Fitting a nanobody to a phosphatase-like domain

The surface this nanobody covers is a short loop and the helical stretches beside it, a mix of hydrophobic, polar and charged side chains. It belongs to a beta-lactamase hydrolase-like, phosphatase-like domain-containing protein from Hyphomicrobiales. Nobody has measured binding here; every structure and outcome is a computed prediction.

The target sequence is: MNINRIADDFAVSPQISPEDVAAVKAAGYKSIICNRPDGEDMGQPEAEIIARAAEAAGLPFRHIPVVSGNITMNDLTDMAAALKELPGPVFAYCRSGGRCTNLYGAIRDRGL

The starting nanobody is: EVQLVESGGGLVQAGGSLRLSCVASGIEYVIIEQAWYRQPPGNERDWVATIKFSSTKYADSVKGRFTVSRDNAKNTLYLQMNSLEPEDTATYYCWDKQGNIWGQGTLVTVSS

Predicted complex (target, then binder):
Amino acid sequence: MNINRIADDFAVSPQISPEDVAAVKAAGYKSIICNRPDGEDMGQPEAEIIARAAEAAGLPFRHIPVVSGNITMNDLTDMAAALKELPGPVFAYCRSGGRCTNLYGAIRDRGL
Amino acid sequence: EVQLVESGGGLVQAGGSLRLSCVASGIEYVIIEQAWYRQPPGNERDWVATIKFSSTKYADSVKGRFTVSRDNAKNTLYLQMNSLEPEDTATYYCWDKQGNIWGQGTLVTVSS
Repeated sequence: MNINRIADDFAVSPQISPEDVAAVKAAGYKSIICNRPDGEDMGQPEAEIIARAAEAAGLPFRHIPVVSGNITMNDLTDMAAALKELPGPVFAYCRSGGRCTNLYGAIRDRGL
Repeated sequence: EVQLVESGGGLVQAGGSLRLSCVASGIEYVIIEQAWYRQPPGNERDWVATIKFSSTKYADSVKGRFTVSRDNAKNTLYLQMNSLEPEDTATYYCWDKQGNIWGQGTLVTVSS
């Protein structure tokens, strides 16, 4: 599992499996955000599958799907709110981690 | 209608300075990564500089002379060009990576 820490309280990752949730918890993350819409690739776990694994492990989960190439201001607002509400450090994933990184960077760049 | 519009080009003596602007309008996504390219007369379009949040990168030929920056509030990308050389003569284009959108260009002519 490939965890990329981009801040003390925030890390990003490519797509995870339900089995990866234990490792996320063991690494010290307190909540999980999925930034990937369901149905992007064949064999992609639905966000709900990951959500159930996270909740069983005691990690709050949020699904904030963001379309690749079309990050909107609403996406930033939703993500910023989630980052304030969820217990940190926060672990976010999408297909490659790129959208998660861009969301976080855009939030910080705009002081949200 | 989505547009990028460059301005600030003109005729300048070698050693001089120009500041180019690129104003984005009609873009509904959050701008994240943008770049300047240039096309010398009779040649292909060459990369000049990229900006993503606070991170900047430059082509070797312009390092130390050119500075790329961005004003999010004005949706404006800038290129400060100092110590201009005749080899900098080109049409300068701005590019938005997320939308794959190009401006129409602004001509810079550097006389010896």

Numbering is sequential along each chain, with no antibody scheme. The target's loop runs from G69 to T72, and its helices supply M73, L76, N102, G105, A106, D109 and R110. Each step mutates the reference, meaning the best design so far, and is compared with it. Mutations are always in the binder.

Is I32->S likely to make the binder stickier toward the target? No, likely far less sticky. In the starting design, CDR1 residue I32 rests against the target's I71 and N102. With serine there, no reliable bound arrangement emerges. A small polar side chain probably cannot replace the hydrophobic bulk between loop and helix, and the starting design remains the reference.

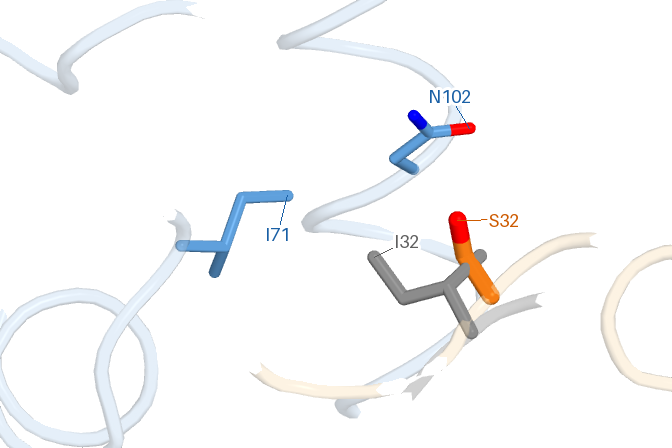
I32->S beside target I71 and N102, with the old side chain gray, the new one orange and target residues blue. Only one of the repeated predictions is pictured each time, with dashes for its possible hydrogen bonds; a bond that most other predictions lack is treated as absent in the text.

Is the Q98->T variant predicted to bind less or more avidly than the reference? More avidly. Q98, in CDR3, lies against target G69 and hydrogen bonds to the backbone of N70 and I71. Threonine keeps only the G69 contact, and binder I32 also loses touch with target I71. These losses do not explain the gain, though a short, branched side chain may cost less to hold still than a flexible glutamine. T98 joins the reference.

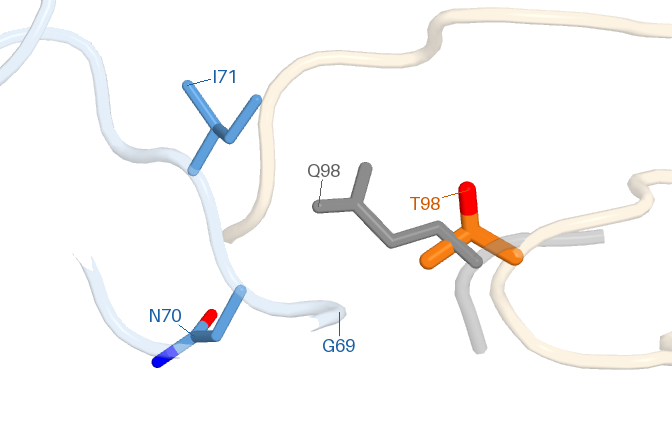
Q98->T with target G69, N70 and I71.

Should we expect the target to be bound less tightly after V30->I? No, about equally tightly. V30, in CDR1, forms a backbone-to-backbone hydrogen bond with target I71 and nestles among I71, T72, M73 and L76. Isoleucine preserves all of this and also reaches target R110. The site seems to accept the extra carbon without rewarding it, so the reference keeps valine.

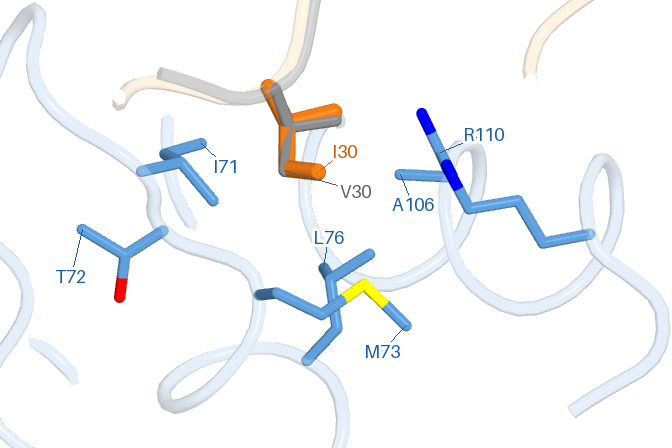
V30->I among target I71, T72, M73, L76, A106 and R110.

Would you keep the I32->E variant or drop it? Drop it; predicted binding suffers badly. In the reference, I32 leans on target N102, whereas the glutamate variant cannot be placed on the target with any confidence. Burying a carboxylate means stripping away its water, which is costly without a partner charge. Together with serine, this suggests that the position needs a nonpolar side chain.

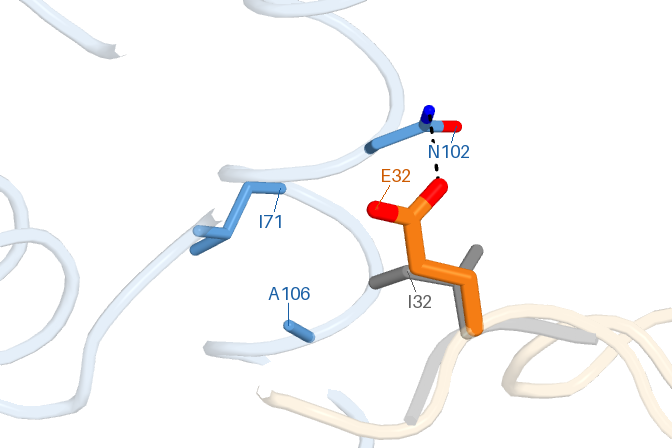
I32->E near target I71, N102 and A106.

Weaker or stronger in the model: the binder with E28->N and T98->Q? Much weaker. E28, in CDR1, has no stable contact with the target, and asparagine only grazes target N70 and T72. Glutamine at 98 keeps the G69 contact and restores the hydrogen bonds to the backbone of target N70 and I71. Glutamine has already fared worse than threonine, so it probably contributes, but the share due to N28 is unknown. Neither mutation is kept.

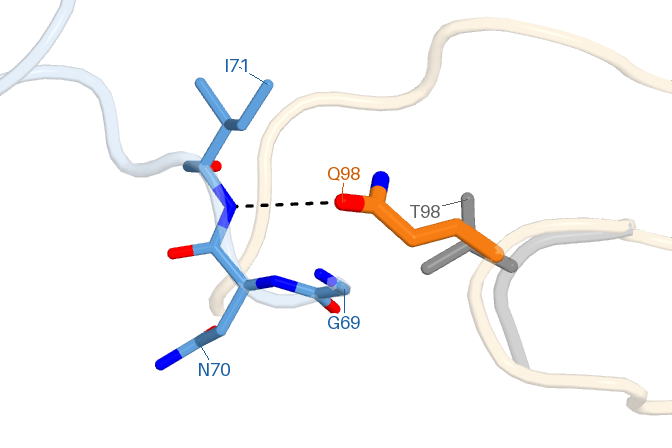
T98->Q with target G69, N70 and I71.

Is Y29->E likely to make the binder stickier? No, likely much less sticky. Y29, in CDR1, lies against target N70, and glutamate does too, so the contacts alone do not account for the drop. The mutation replaces a broad ring and its hydroxyl with a negative charge directly beside the binder's own E28, and either change could be unwelcome. Tyrosine stays.

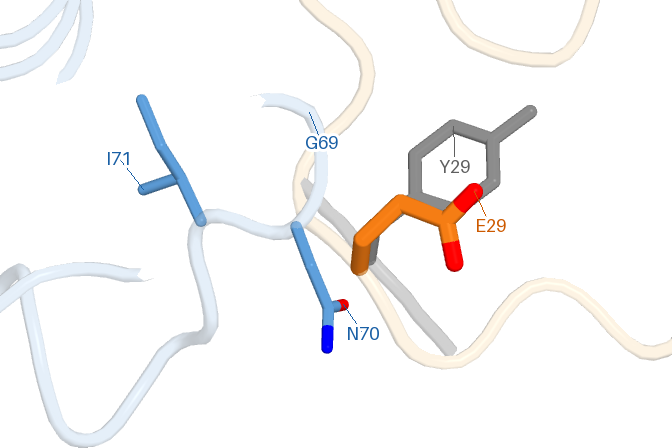
Y29->E beside target G69, N70 and I71.

With F53->W and T98->L together, is the binder predicted to hold on less or more avidly? Far less avidly. F53, in CDR2, spreads its ring over target N102, G105, A106 and D109, while T98 touches G69. The double mutant has no dependable binding position. Both replacements are larger and could crowd the interface, but we cannot tell which does the harm, and both are discarded.

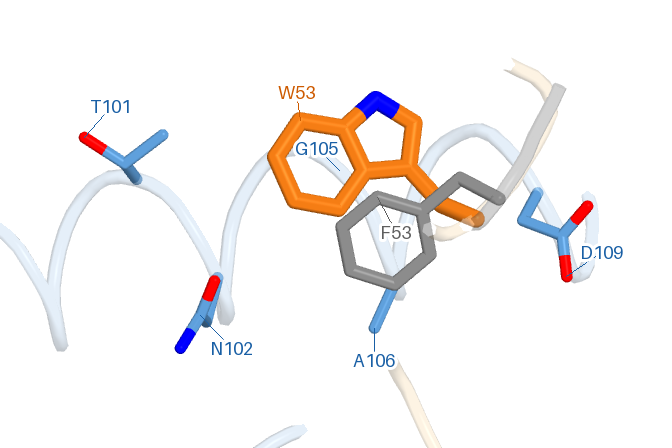
F53->W against target T101, N102, G105, A106 and D109.

Will the modelled complex be less tight after Y29->F? Yes, less tight. Tyrosine sits firmly against target N70, whereas phenylalanine only brushes G69, N70 and I71. The sole chemical difference is the hydroxyl, so a polar tip appears to help seat this side chain, although no specific hydrogen bond is seen for it. The reference is unchanged.

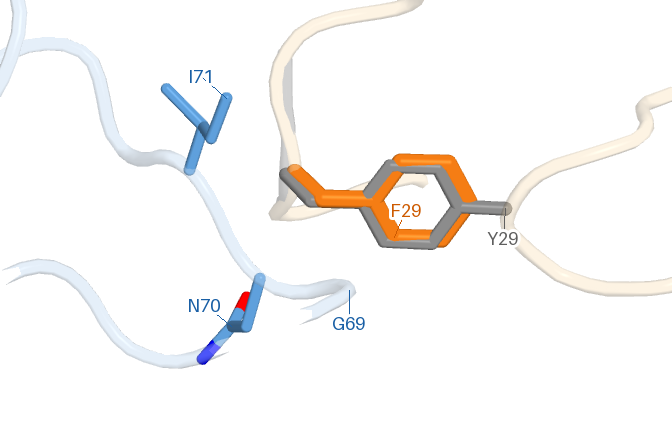
Y29->F beside target G69, N70 and I71.

Would you keep or drop a variant carrying T98->Q and N100->D? Drop it; binding is expected to suffer. Glutamine again touches target G69 and regains its hydrogen bonds to the N70 and I71 backbone. Binder position 100, also in CDR3, makes no lasting target contact as asparagine or aspartate. The return to glutamine could be enough to explain the loss, though the new charge may matter too. Extra hydrogen bonds need not make a better design.

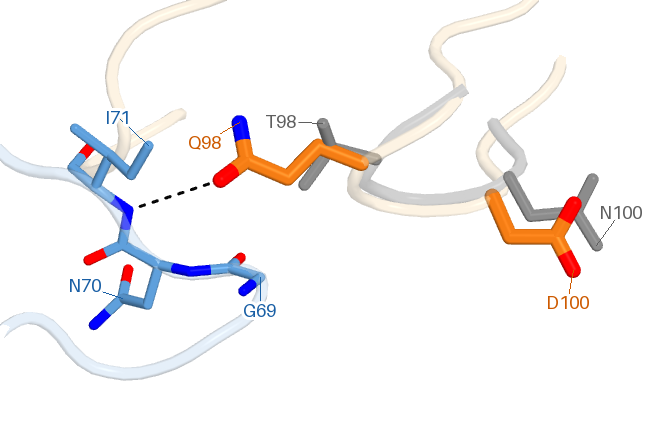
T98->Q and N100->D, shown with target G69, N70 and I71.

Weaker or stronger, by prediction: the binder with Y29->R and V30->I? Stronger. Arginine lies against target N70, as tyrosine did. I30 retains the backbone hydrogen bond to target I71 and the packing on I71, M73 and L76, though it no longer touches T72. Since V30->I alone made no real difference, arginine is the likelier source of the gain, perhaps through its long reach and a tip that can donate hydrogen bonds. No new contact confirms this. R29 and I30 both join T98 in the reference.

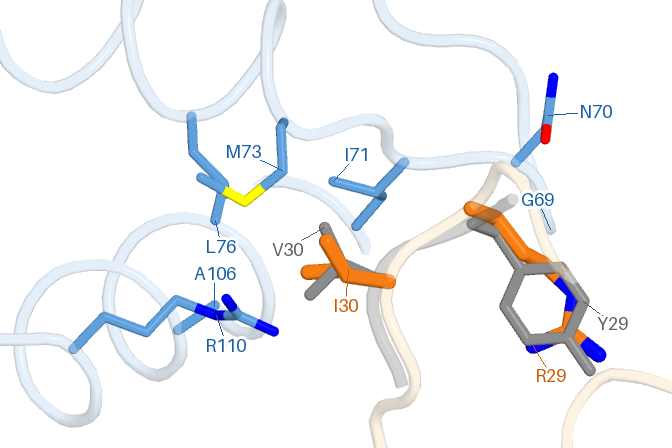
Y29->R and V30->I with target G69, N70, I71, M73, L76, A106 and R110.

Are E28->R and I30->D likely to make the binder stickier? No, likely far less sticky. In the reference, E28 just skims target T72, while I30 is tucked against I71, M73 and L76. With both mutations, the model finds no convincing complex. Aspartate is a poor chemical match for those hydrophobic neighbours, but the charge reversal at 28 cannot be cleared of blame. Neither is carried forward.

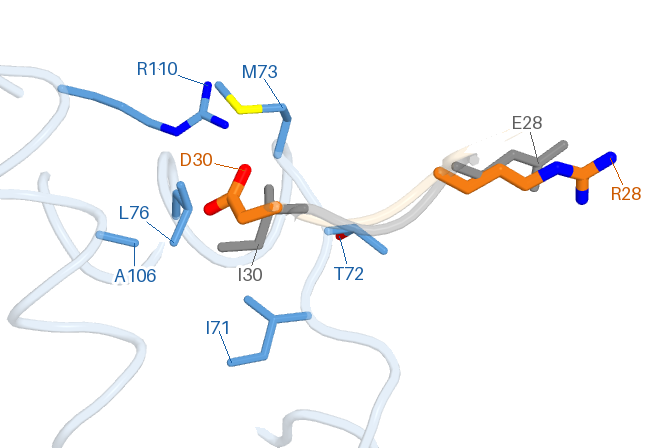
E28->R and I30->D laid onto the earlier design's pose, with target I71, T72, M73, L76, A106 and R110.

Should the F53->R variant bind less or more avidly than the reference, according to the model? Much less avidly. Arginine hydrogen bonds to target N102 and touches G105, but gives up the ring's contacts with A106 and D109. The hydrogen bonds from binder K52 to target N102 and from binder framework residue N72 to target D109 also vanish. The flat ring probably suits the shallow surface left by glycine and alanine and steadies its neighbours, so F53 stays.

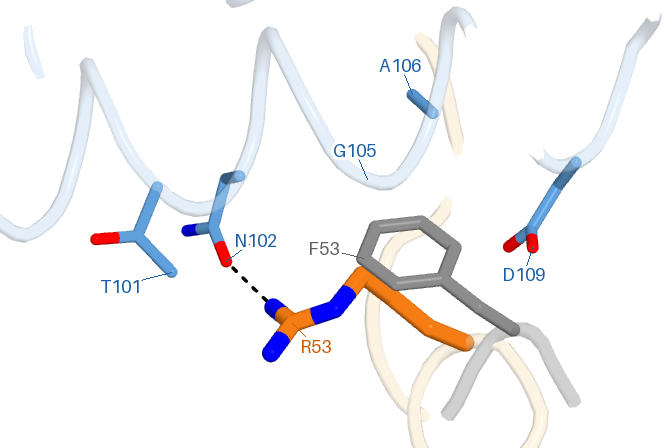
F53->R against target T101, N102, G105, A106 and D109.

Is the target expected to be bound less tightly after I30->W and F53->Y? Yes, far less tightly. Neither I30's hold on target I71, M73 and L76 nor F53's cover of the helix has a trustworthy counterpart, because the variant's placement is uncertain. Tryptophan may be too bulky for a site that takes valine or isoleucine, and tyrosine's hydroxyl may lack room. Their effects cannot be separated, and the pair is rejected.

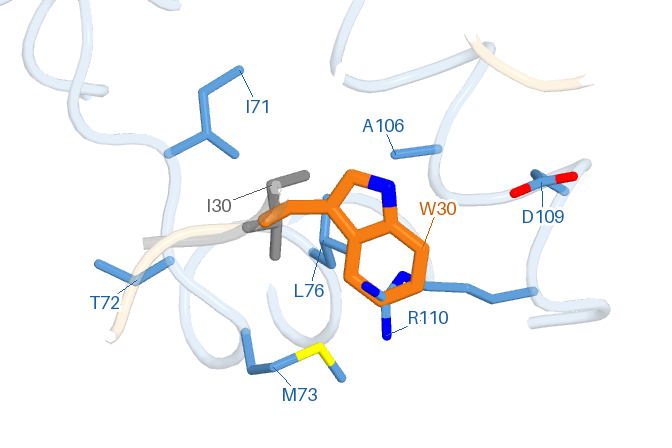
I30->W laid onto the earlier design's pose, with target I71, T72, M73, L76, A106, D109 and R110.

Keep or drop the variant with I30->P and S54->T? Drop it; computed binding falls steeply. In the reference, I30 pairs its backbone with that of target I71, and S54, in CDR2, lightly touches target D109. The variant yields no credible docked structure. Proline has no backbone NH and restricts the chain's shape, so it could disrupt that pairing, although threonine's part is not tested separately.

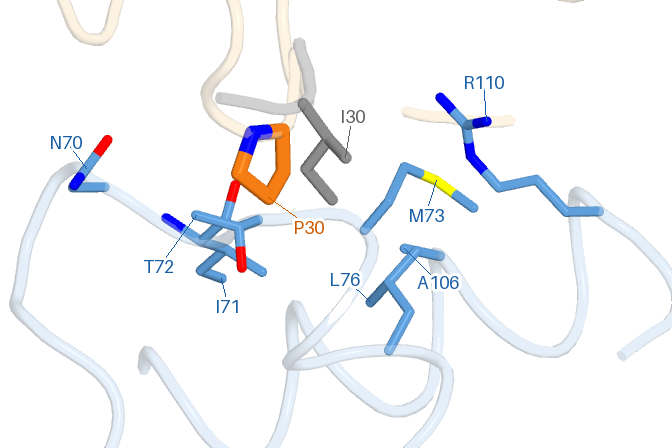
I30->P laid onto the earlier design's pose, with target N70, I71, T72, M73, L76, A106 and R110.

Is the binder with I32->L predicted to be weaker or stronger? Neither, to any clear degree. Leucine rests on target N102 just as isoleucine does. Elsewhere, binder R70 comes close to target R110, a meeting of like charges with no evident net cost. Set beside serine and glutamate, this suggests that hydrophobic bulk matters more here than exact branching. The reference retains I32.

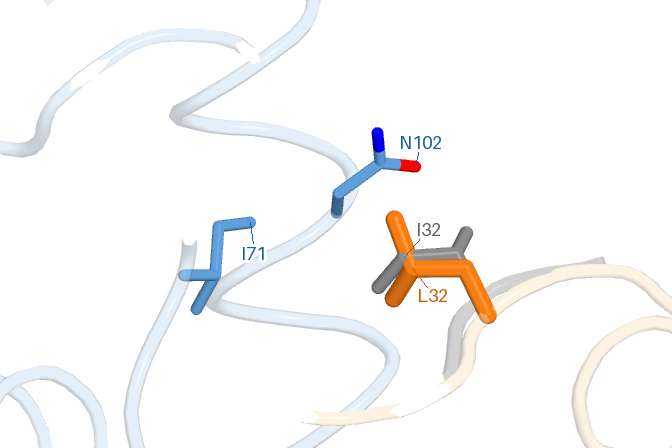
I32->L beside target I71 and N102.

Are E28->F and R29->L likely to leave the binder stickier? No, likely much less sticky. They remove a glutamate that skims target T72 and an arginine that lies against N70, and the variant has no well-defined place on the target. Two hydrophobic side chains may be ill suited to this polar stretch of loop. That would agree with Y29->F, but neither mutation is isolated here, and neither is kept.

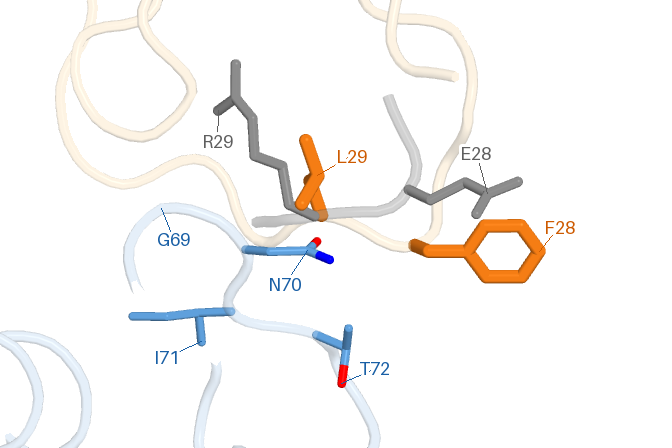
E28->F and R29->L with target G69, N70, I71 and T72.

Does the model have the R29->S variant binding less or more avidly? Far less avidly. Serine still touches target N70, as arginine does, so the contact partner does not explain the difference. Polarity alone seems insufficient. Arginine and tyrosine, the residues that fare best here, both carry a hydrogen bond donor at the end of a long side chain, which serine, glutamate, phenylalanine and leucine do not. R29 stays.

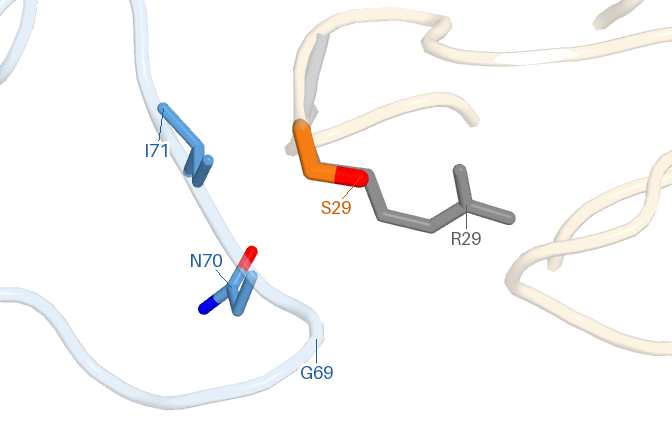
R29->S beside target G69, N70 and I71.

The best design overall carries Y29->R, V30->I and Q98->T. It is predicted to bind far better than the starting nanobody, with a confidently modelled interface.

Its sequence is: EVQLVESGGGLVQAGGSLRLSCVASGIERIIIEQAWYRQPPGNERDWVATIKFSSTKYADSVKGRFTVSRDNAKNTLYLQMNSLEPEDTATYYCWDKTGNIWGQGTLVTVSS

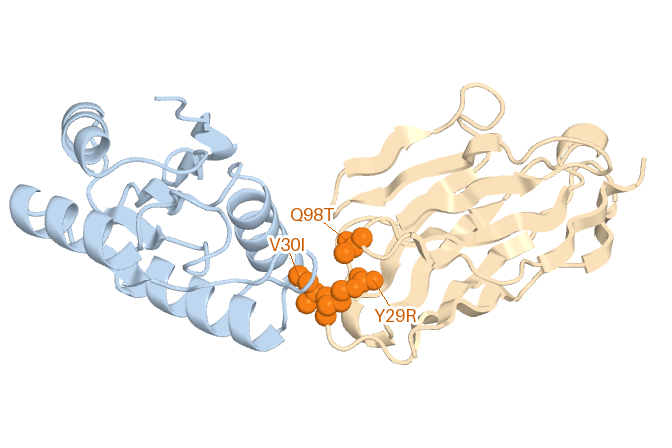
The whole final complex, with the target pale blue, the binder pale orange and the side chains that differ from the start as orange spheres.

Along the target's loop, the predictions favor a long, donor-tipped side chain at binder position 29 against N70, arginine above all, and threonine over glutamine at 98 against G69. At 30 they favor valine or isoleucine, packed on target I71, M73 and L76 and backbone bonded to I71. On the helical side, they favor isoleucine or leucine at 32 against target N102, and phenylalanine at 53 across N102, G105, A106 and D109. The best design also keeps hydrogen bonds from binder K52 to target N102 and from binder N72 to target D109, with N72 resting on R110, though neither binder residue is varied.

The predictions argue against serine or glutamate at 29 and 32, phenylalanine at 29 and arginine at 53. Aspartate, tryptophan or proline at 30, larger rings at 53 and leucine at 29 or 98 also look risky, but they appear only alongside other mutations, so that warning is less certain.